Interviewer: The target is a carboxymuconolactone decarboxylase family protein from a Gammaproteobacteria bacterium.

Target sequence: MSWIDATQAPTALEAALAHRPELLARYRAFYGSFWADGLVPRRVLELCRLRVAAIHDCESEWLLRDAEVNLDADEQERLRAGEVEGFTGPERAALALAEQIPYGHHQVTDAQVEVATAAFGEPACVSLLTALAFFDVTCRLRLGLDLPAEPGVLDAPPLSNGALA

Starting nanobody, numbered sequentially: QVQLQESGGGLVQAGGSLRLSCAASGTINDDDTTGWYRQAPGKERELVAGIITPDFKNYADSVKGRFTISRDNAKNTVYLQMNSLKPEDTAVYYCAVVYFDTENPFAYERYWGQGTQVTVSS

Designer: All structures and binding effects here are computed, not measured.

Interviewer: The first trial makes V98Y and D101E in the binder's CDR3. Val98 grazes the target's Ala118, and Asp101 has a backbone hydrogen bond with its Arg92. What happens?

Designer: Predicted binding is sharply reduced. Tyr98 rests against Ala118, but Glu101 loses the Arg92 bond, and the binder's Asp31 loses one to the target's Gly89 backbone. Those losses probably outweigh the added packing.

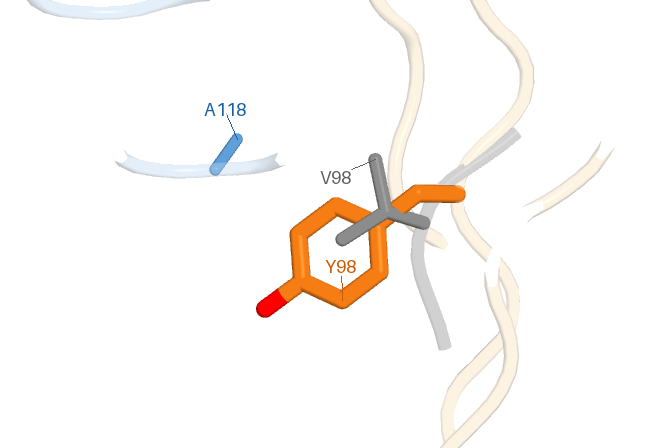
V98Y beside the target's Ala118, with the old side chain gray, the new one orange and target residues blue. Only one of the repeated predictions is pictured each time, with dashes for its possible hydrogen bonds; the description keeps to bonds found in a majority of the models.

Interviewer: Next, I52M and Y108R. In CDR2, Ile52 lies against the target's Pro90 and Phe120. In CDR3, Tyr108 covers its Glu114, Val115 and Ala118, hydrogen-bonding to Glu114.

Designer: The modelled interface deteriorates badly. Arg108 forms a salt bridge with Glu114 and keeps Val115, but leaves Ala118, while Met52 leaves Pro90. A charge pair apparently cannot replace the nonpolar contact.

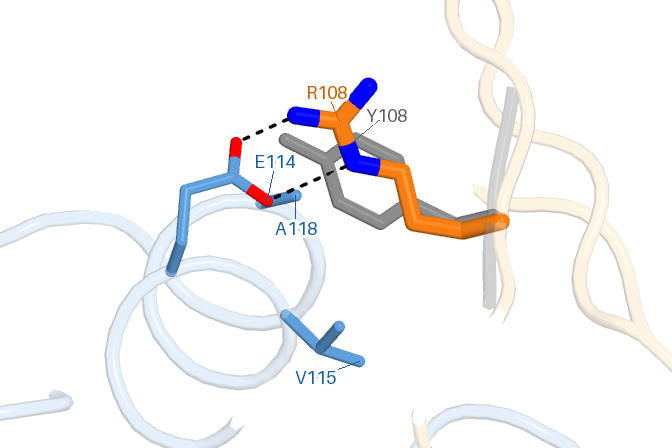
Y108R with the target's Glu114, Val115 and Ala118.

Interviewer: What about Y108V with D31Q? Asp31, in CDR1, touches the target's Thr88 besides bonding to Gly89.

Designer: Computed binding goes down. Gln31 keeps Thr88 but loses the bond, and Val108 reaches only Val115, probably being too small to cover what the ring did. Either could be responsible.

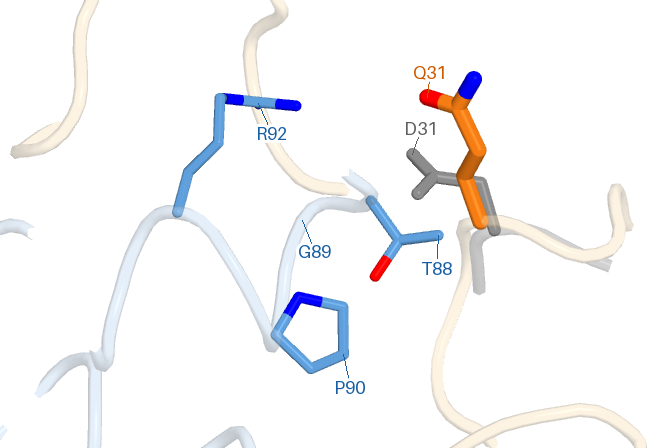
D31Q with the target's Thr88, Gly89, Pro90 and Arg92.

Interviewer: Now T33L in CDR1 and A107V in CDR3. Thr33 brushes the target's Pro90, Ala118 and Ala119, and Ala107 its Val115.

Designer: Predicted affinity decreases steeply, and the binder has no reliable placement. Both side chains grow, so crowding is possible, but there are no dependable contacts to check.

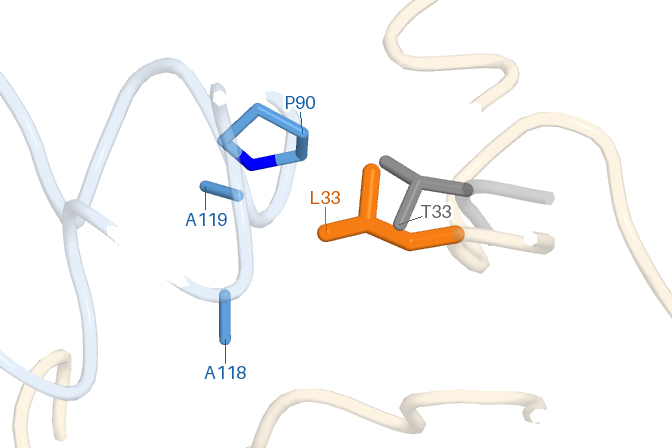
T33L with the target's Pro90, Ala118 and Ala119.

Interviewer: And F56L with Y108E? Phe56, in CDR2, lies along the target's loop of Gly38, Leu39, Val40 and Pro41.

Designer: That is predicted to diminish binding greatly, leaving the pose uncertain. Two aromatic rings go at once, and Glu108 might also repel the target's Glu114.

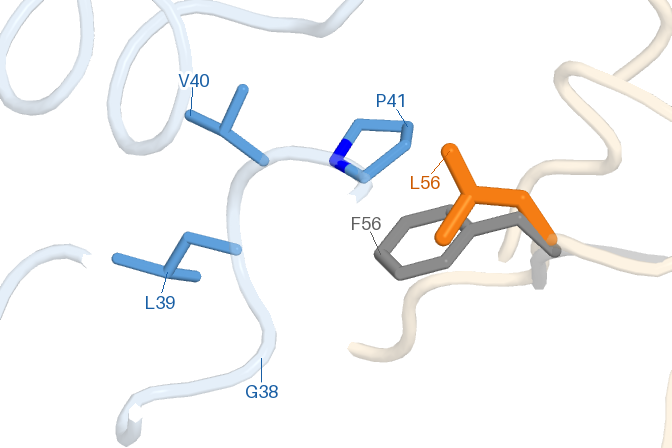
F56L laid onto the earlier pose, with the target's Gly38 through Pro41.

Interviewer: Then F56W comes with F100T. Phe100, in CDR3, sits among the target's Gly89, Pro90, Val115 and Ala119.

Designer: Computed binding goes far down, with no trustworthy pose. Threonine may leave that nonpolar patch underfilled, or tryptophan may fit the loop poorly.

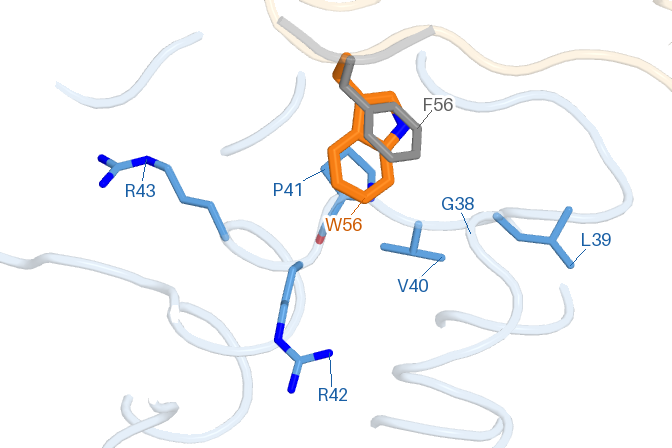
F56W laid onto the earlier pose, with the target's Gly38 through Arg43.

Interviewer: How do Y99R, T102P and Y108F fare, all in CDR3? Tyr99 has no consistent target contact, Thr102 skims the target's Arg92, and Tyr108 still bonds to Glu114.

Designer: The modelled interface improves, and this becomes the baseline. Phe108 still covers Glu114, Val115 and Ala118 without the hydrogen bond, suggesting the ring matters more than the hydroxyl. Arg99 makes no lasting contact and Pro102 only skims Arg92. Proline might stiffen the loop, but the contacts don't explain the gain.

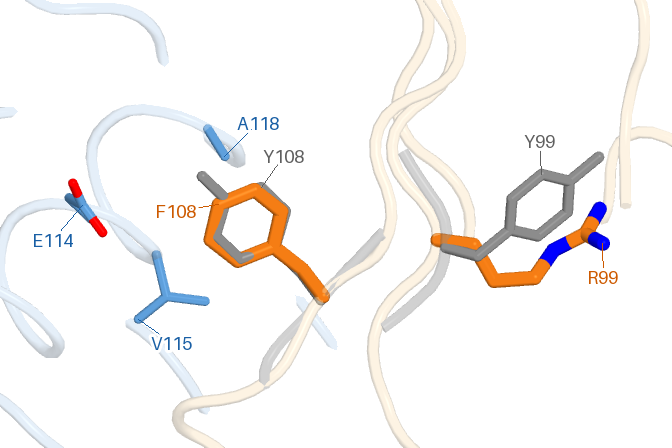
Y108F and Y99R with the target's Glu114, Val115 and Ala118.

Interviewer: Next are V98F and F106D in CDR3. Val98 now rests on the target's Ala118, and Phe106 on its Ala96 and Gln112.

Designer: Predicted affinity increases, so both carry forward. Phe98 stays on Ala118, and Asp106 touches Ala111 instead. Elsewhere in the binder, Thr33 gains a hydrogen bond to the Ala119 backbone, Phe100 adds Ala118, and Arg110 trades Ala118 for a salt bridge with Glu114. The benefit may come from these neighbors settling.

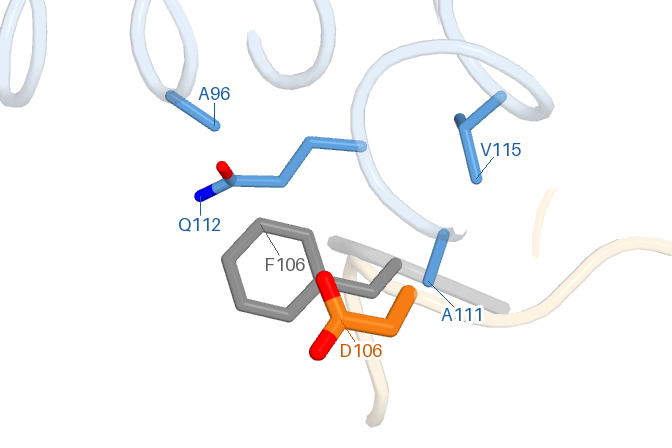
F106D with the target's Ala96, Ala111, Gln112 and Val115.

Interviewer: F56Y and F100Y each add a hydroxyl, one to the ring on the target's Gly38 loop, the other to the ring between its Pro90 and Ala119. The result?

Designer: Predicted binding is heavily reduced, and no convincing pose emerges. Burying a hydroxyl without a partner is costly, which could apply at either site.

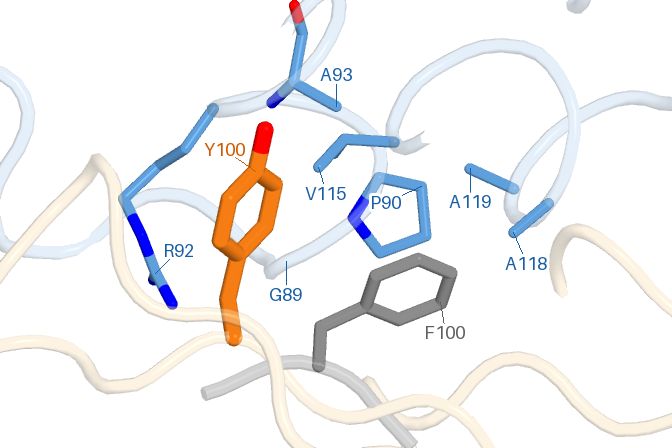
F100Y with the target's Gly89, Pro90, Arg92, Ala93, Val115, Ala118 and Ala119.

Interviewer: What of K57S in CDR2 and P105V in CDR3? Lys57 just reaches the target's Gly38, and Pro105 its Val115.

Designer: The pair is predicted to boost binding and joins the baseline. Val105 leans on the target's Arg92, plausibly using that side chain's nonpolar stem, while Ser57 remains marginal. The binder's Thr33 switches its hydrogen bond from the Ala119 backbone to that of Ala118. Neither mutation is tested alone.

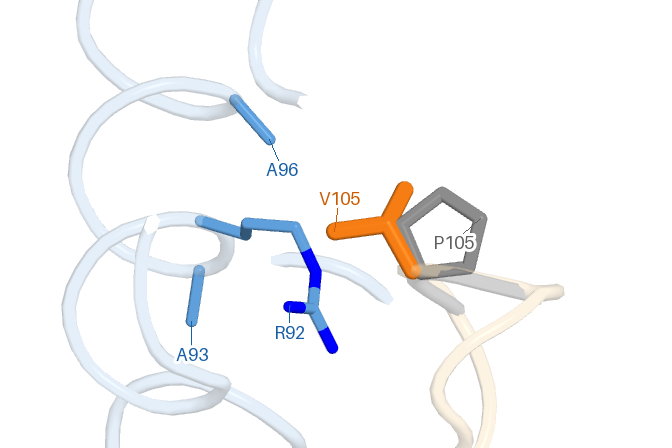
P105V with the target's Arg92, Ala93 and Ala96.

Interviewer: Now T33W, F56Y and V105M, replacing the residues on the target's Ala118 and Ala119, its Gly38 loop and its Arg92, respectively.

Designer: The modelled interface deteriorates severely, and the binder's placement is unresolved. Tryptophan lacks threonine's hydroxyl and, like leucine earlier, may be too bulky at 33, though the other mutations cloud that inference.

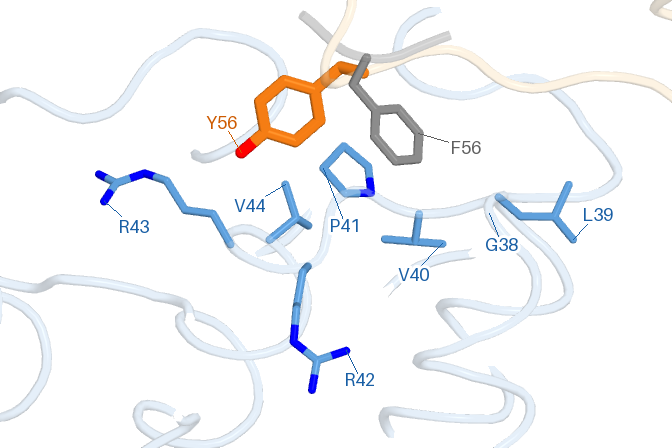
F56Y laid onto the earlier pose, with the target's Gly38 through Val44.

Interviewer: Another trial combines F56Y, F100H and D106Y. The two phenylalanines occupy their usual patches, and Asp106 touches the target's Ala111.

Designer: Computed binding goes down sharply, and the pose moves. Tyr56 has no stable contact, His100 only grazes Arg92, and Tyr106 meets Ala96. The binder's Asp31 gains a salt bridge with Arg92 and Ile52 reaches Pro90, but Thr33 loses its bond. Vacating both phenylalanine sites is the likely cost.

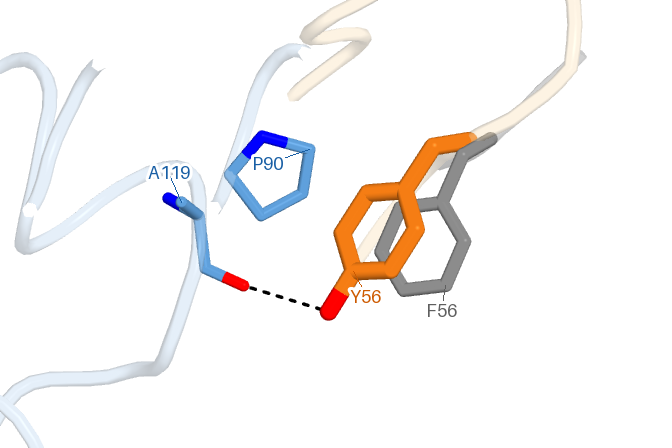
F56Y with the old binder laid onto the new pose, near the target's Pro90 and Ala119.

Interviewer: And I52G, F98M and F108L? Ile52 now touches the target's Pro41 and Phe120, Phe98 its Ala118, and Phe108 its Glu114, Val115 and Ala118.

Designer: Predicted affinity decreases greatly. Gly52 loses contact, Met98 stays on Ala118, and Leu108 keeps only Ala118. The binder's Thr33 lets go of both alanines, and Phe56 swaps Gly38 for Phe120. Smaller side chains seem to leave the surface poorly covered.

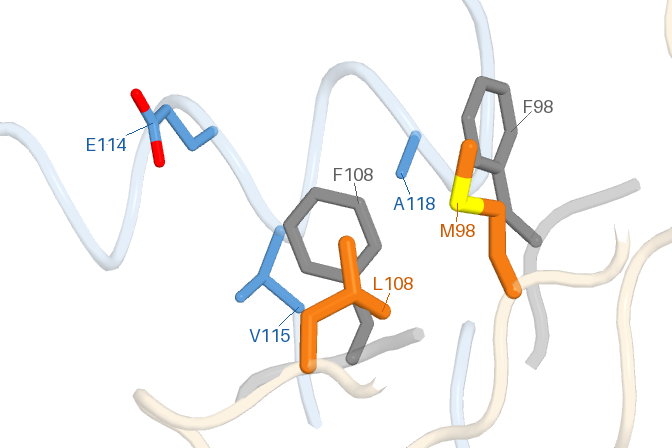
F108L and F98M with the target's Glu114, Val115 and Ala118.

Interviewer: Next, I52S, F56R and D101F. These replace the residues on the target's Pro41 and Phe120, its Gly38 loop and its Arg92.

Designer: They are predicted to diminish binding strongly, with a displaced pose. Ser52 meets Pro90 and bonds to the Ala119 backbone, but Arg56 only brushes Pro41, and Phe101 loses the Arg92 bond. The binder's Asp31 pairs with Arg92, while Thr33 and Asn58 lose bonds to Ala118 and Leu39. New polar contacts apparently don't repay losing the loop.

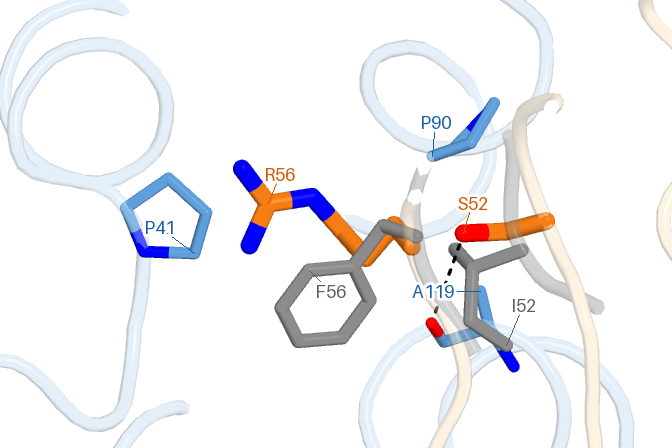
F56R and I52S with the old binder laid onto the new pose, near the target's Pro41, Pro90 and Ala119.

Interviewer: What about F56T, F98Y and D106T, where the old residues touch the target's Gly38 loop, Ala118 and Ala111?

Designer: Predicted binding is much reduced. Tyr98 keeps Ala118 and Thr106 adds Gln112 and Val115, but Thr56 holds only Pro41, and the binder's Arg110 loses its salt bridge. Threonine is probably too small to span the loop.

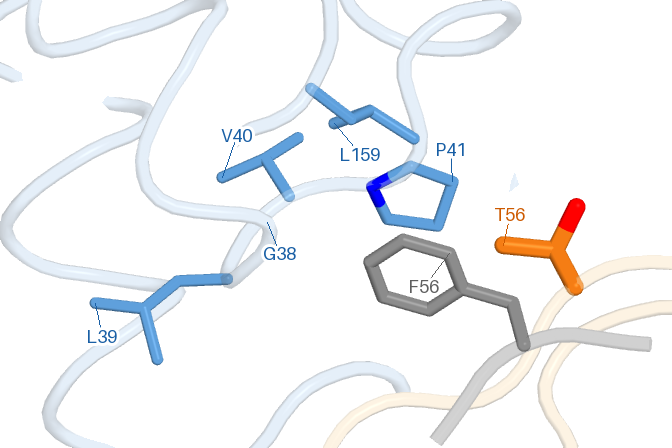
F56T with the target's Gly38 through Pro41 and Leu159.

Interviewer: Which design is best overall?

Designer: The baseline carrying K57S, V98F, Y99R, T102P, P105V, F106D and Y108F. Its predicted binding is greatly improved over the start, with a confidently modelled interface.

Final sequence: QVQLQESGGGLVQAGGSLRLSCAASGTINDDDTTGWYRQAPGKERELVAGIITPDFSNYADSVKGRFTISRDNAKNTVYLQMNSLKPEDTAVYYCAVFRFDPENVDAFERYWGQGTQVTVSS

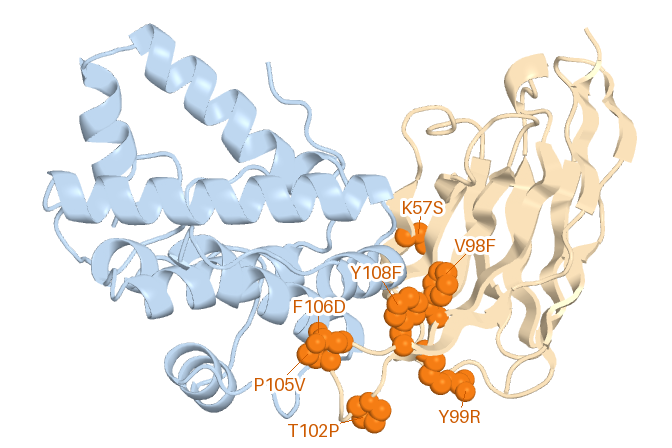
The final complex, with the target pale blue, the binder pale orange and side chains that differ from the start as orange spheres.

Interviewer: What does this target want from a binder?

Designer: The predictions favor nonpolar coverage of two regions. The binder's Phe56 and Ile52 cover the target's Gly38 to Pro41 loop and Phe120. Phe98, Phe100 and Phe108 cover the patch around Val115, Ala118 and Ala119, with Val105 on nearby Arg92.

They also favor compact polar residues bonding to the target's backbone: Asp31 to Gly89, Thr33 to Ala118, and Asn58 to Leu39 and Phe120. Asp101 bonds with the target's Arg92, and Arg110 pairs with its Glu114. Position 106 needs no ring.

They disfavor replacing Phe56 or Phe100, even with other aromatics, as well as replacing Ile52 or Asp101, enlarging Thr33, or removing the ring at 108. Every trial combines mutations, so these preferences remain inferences.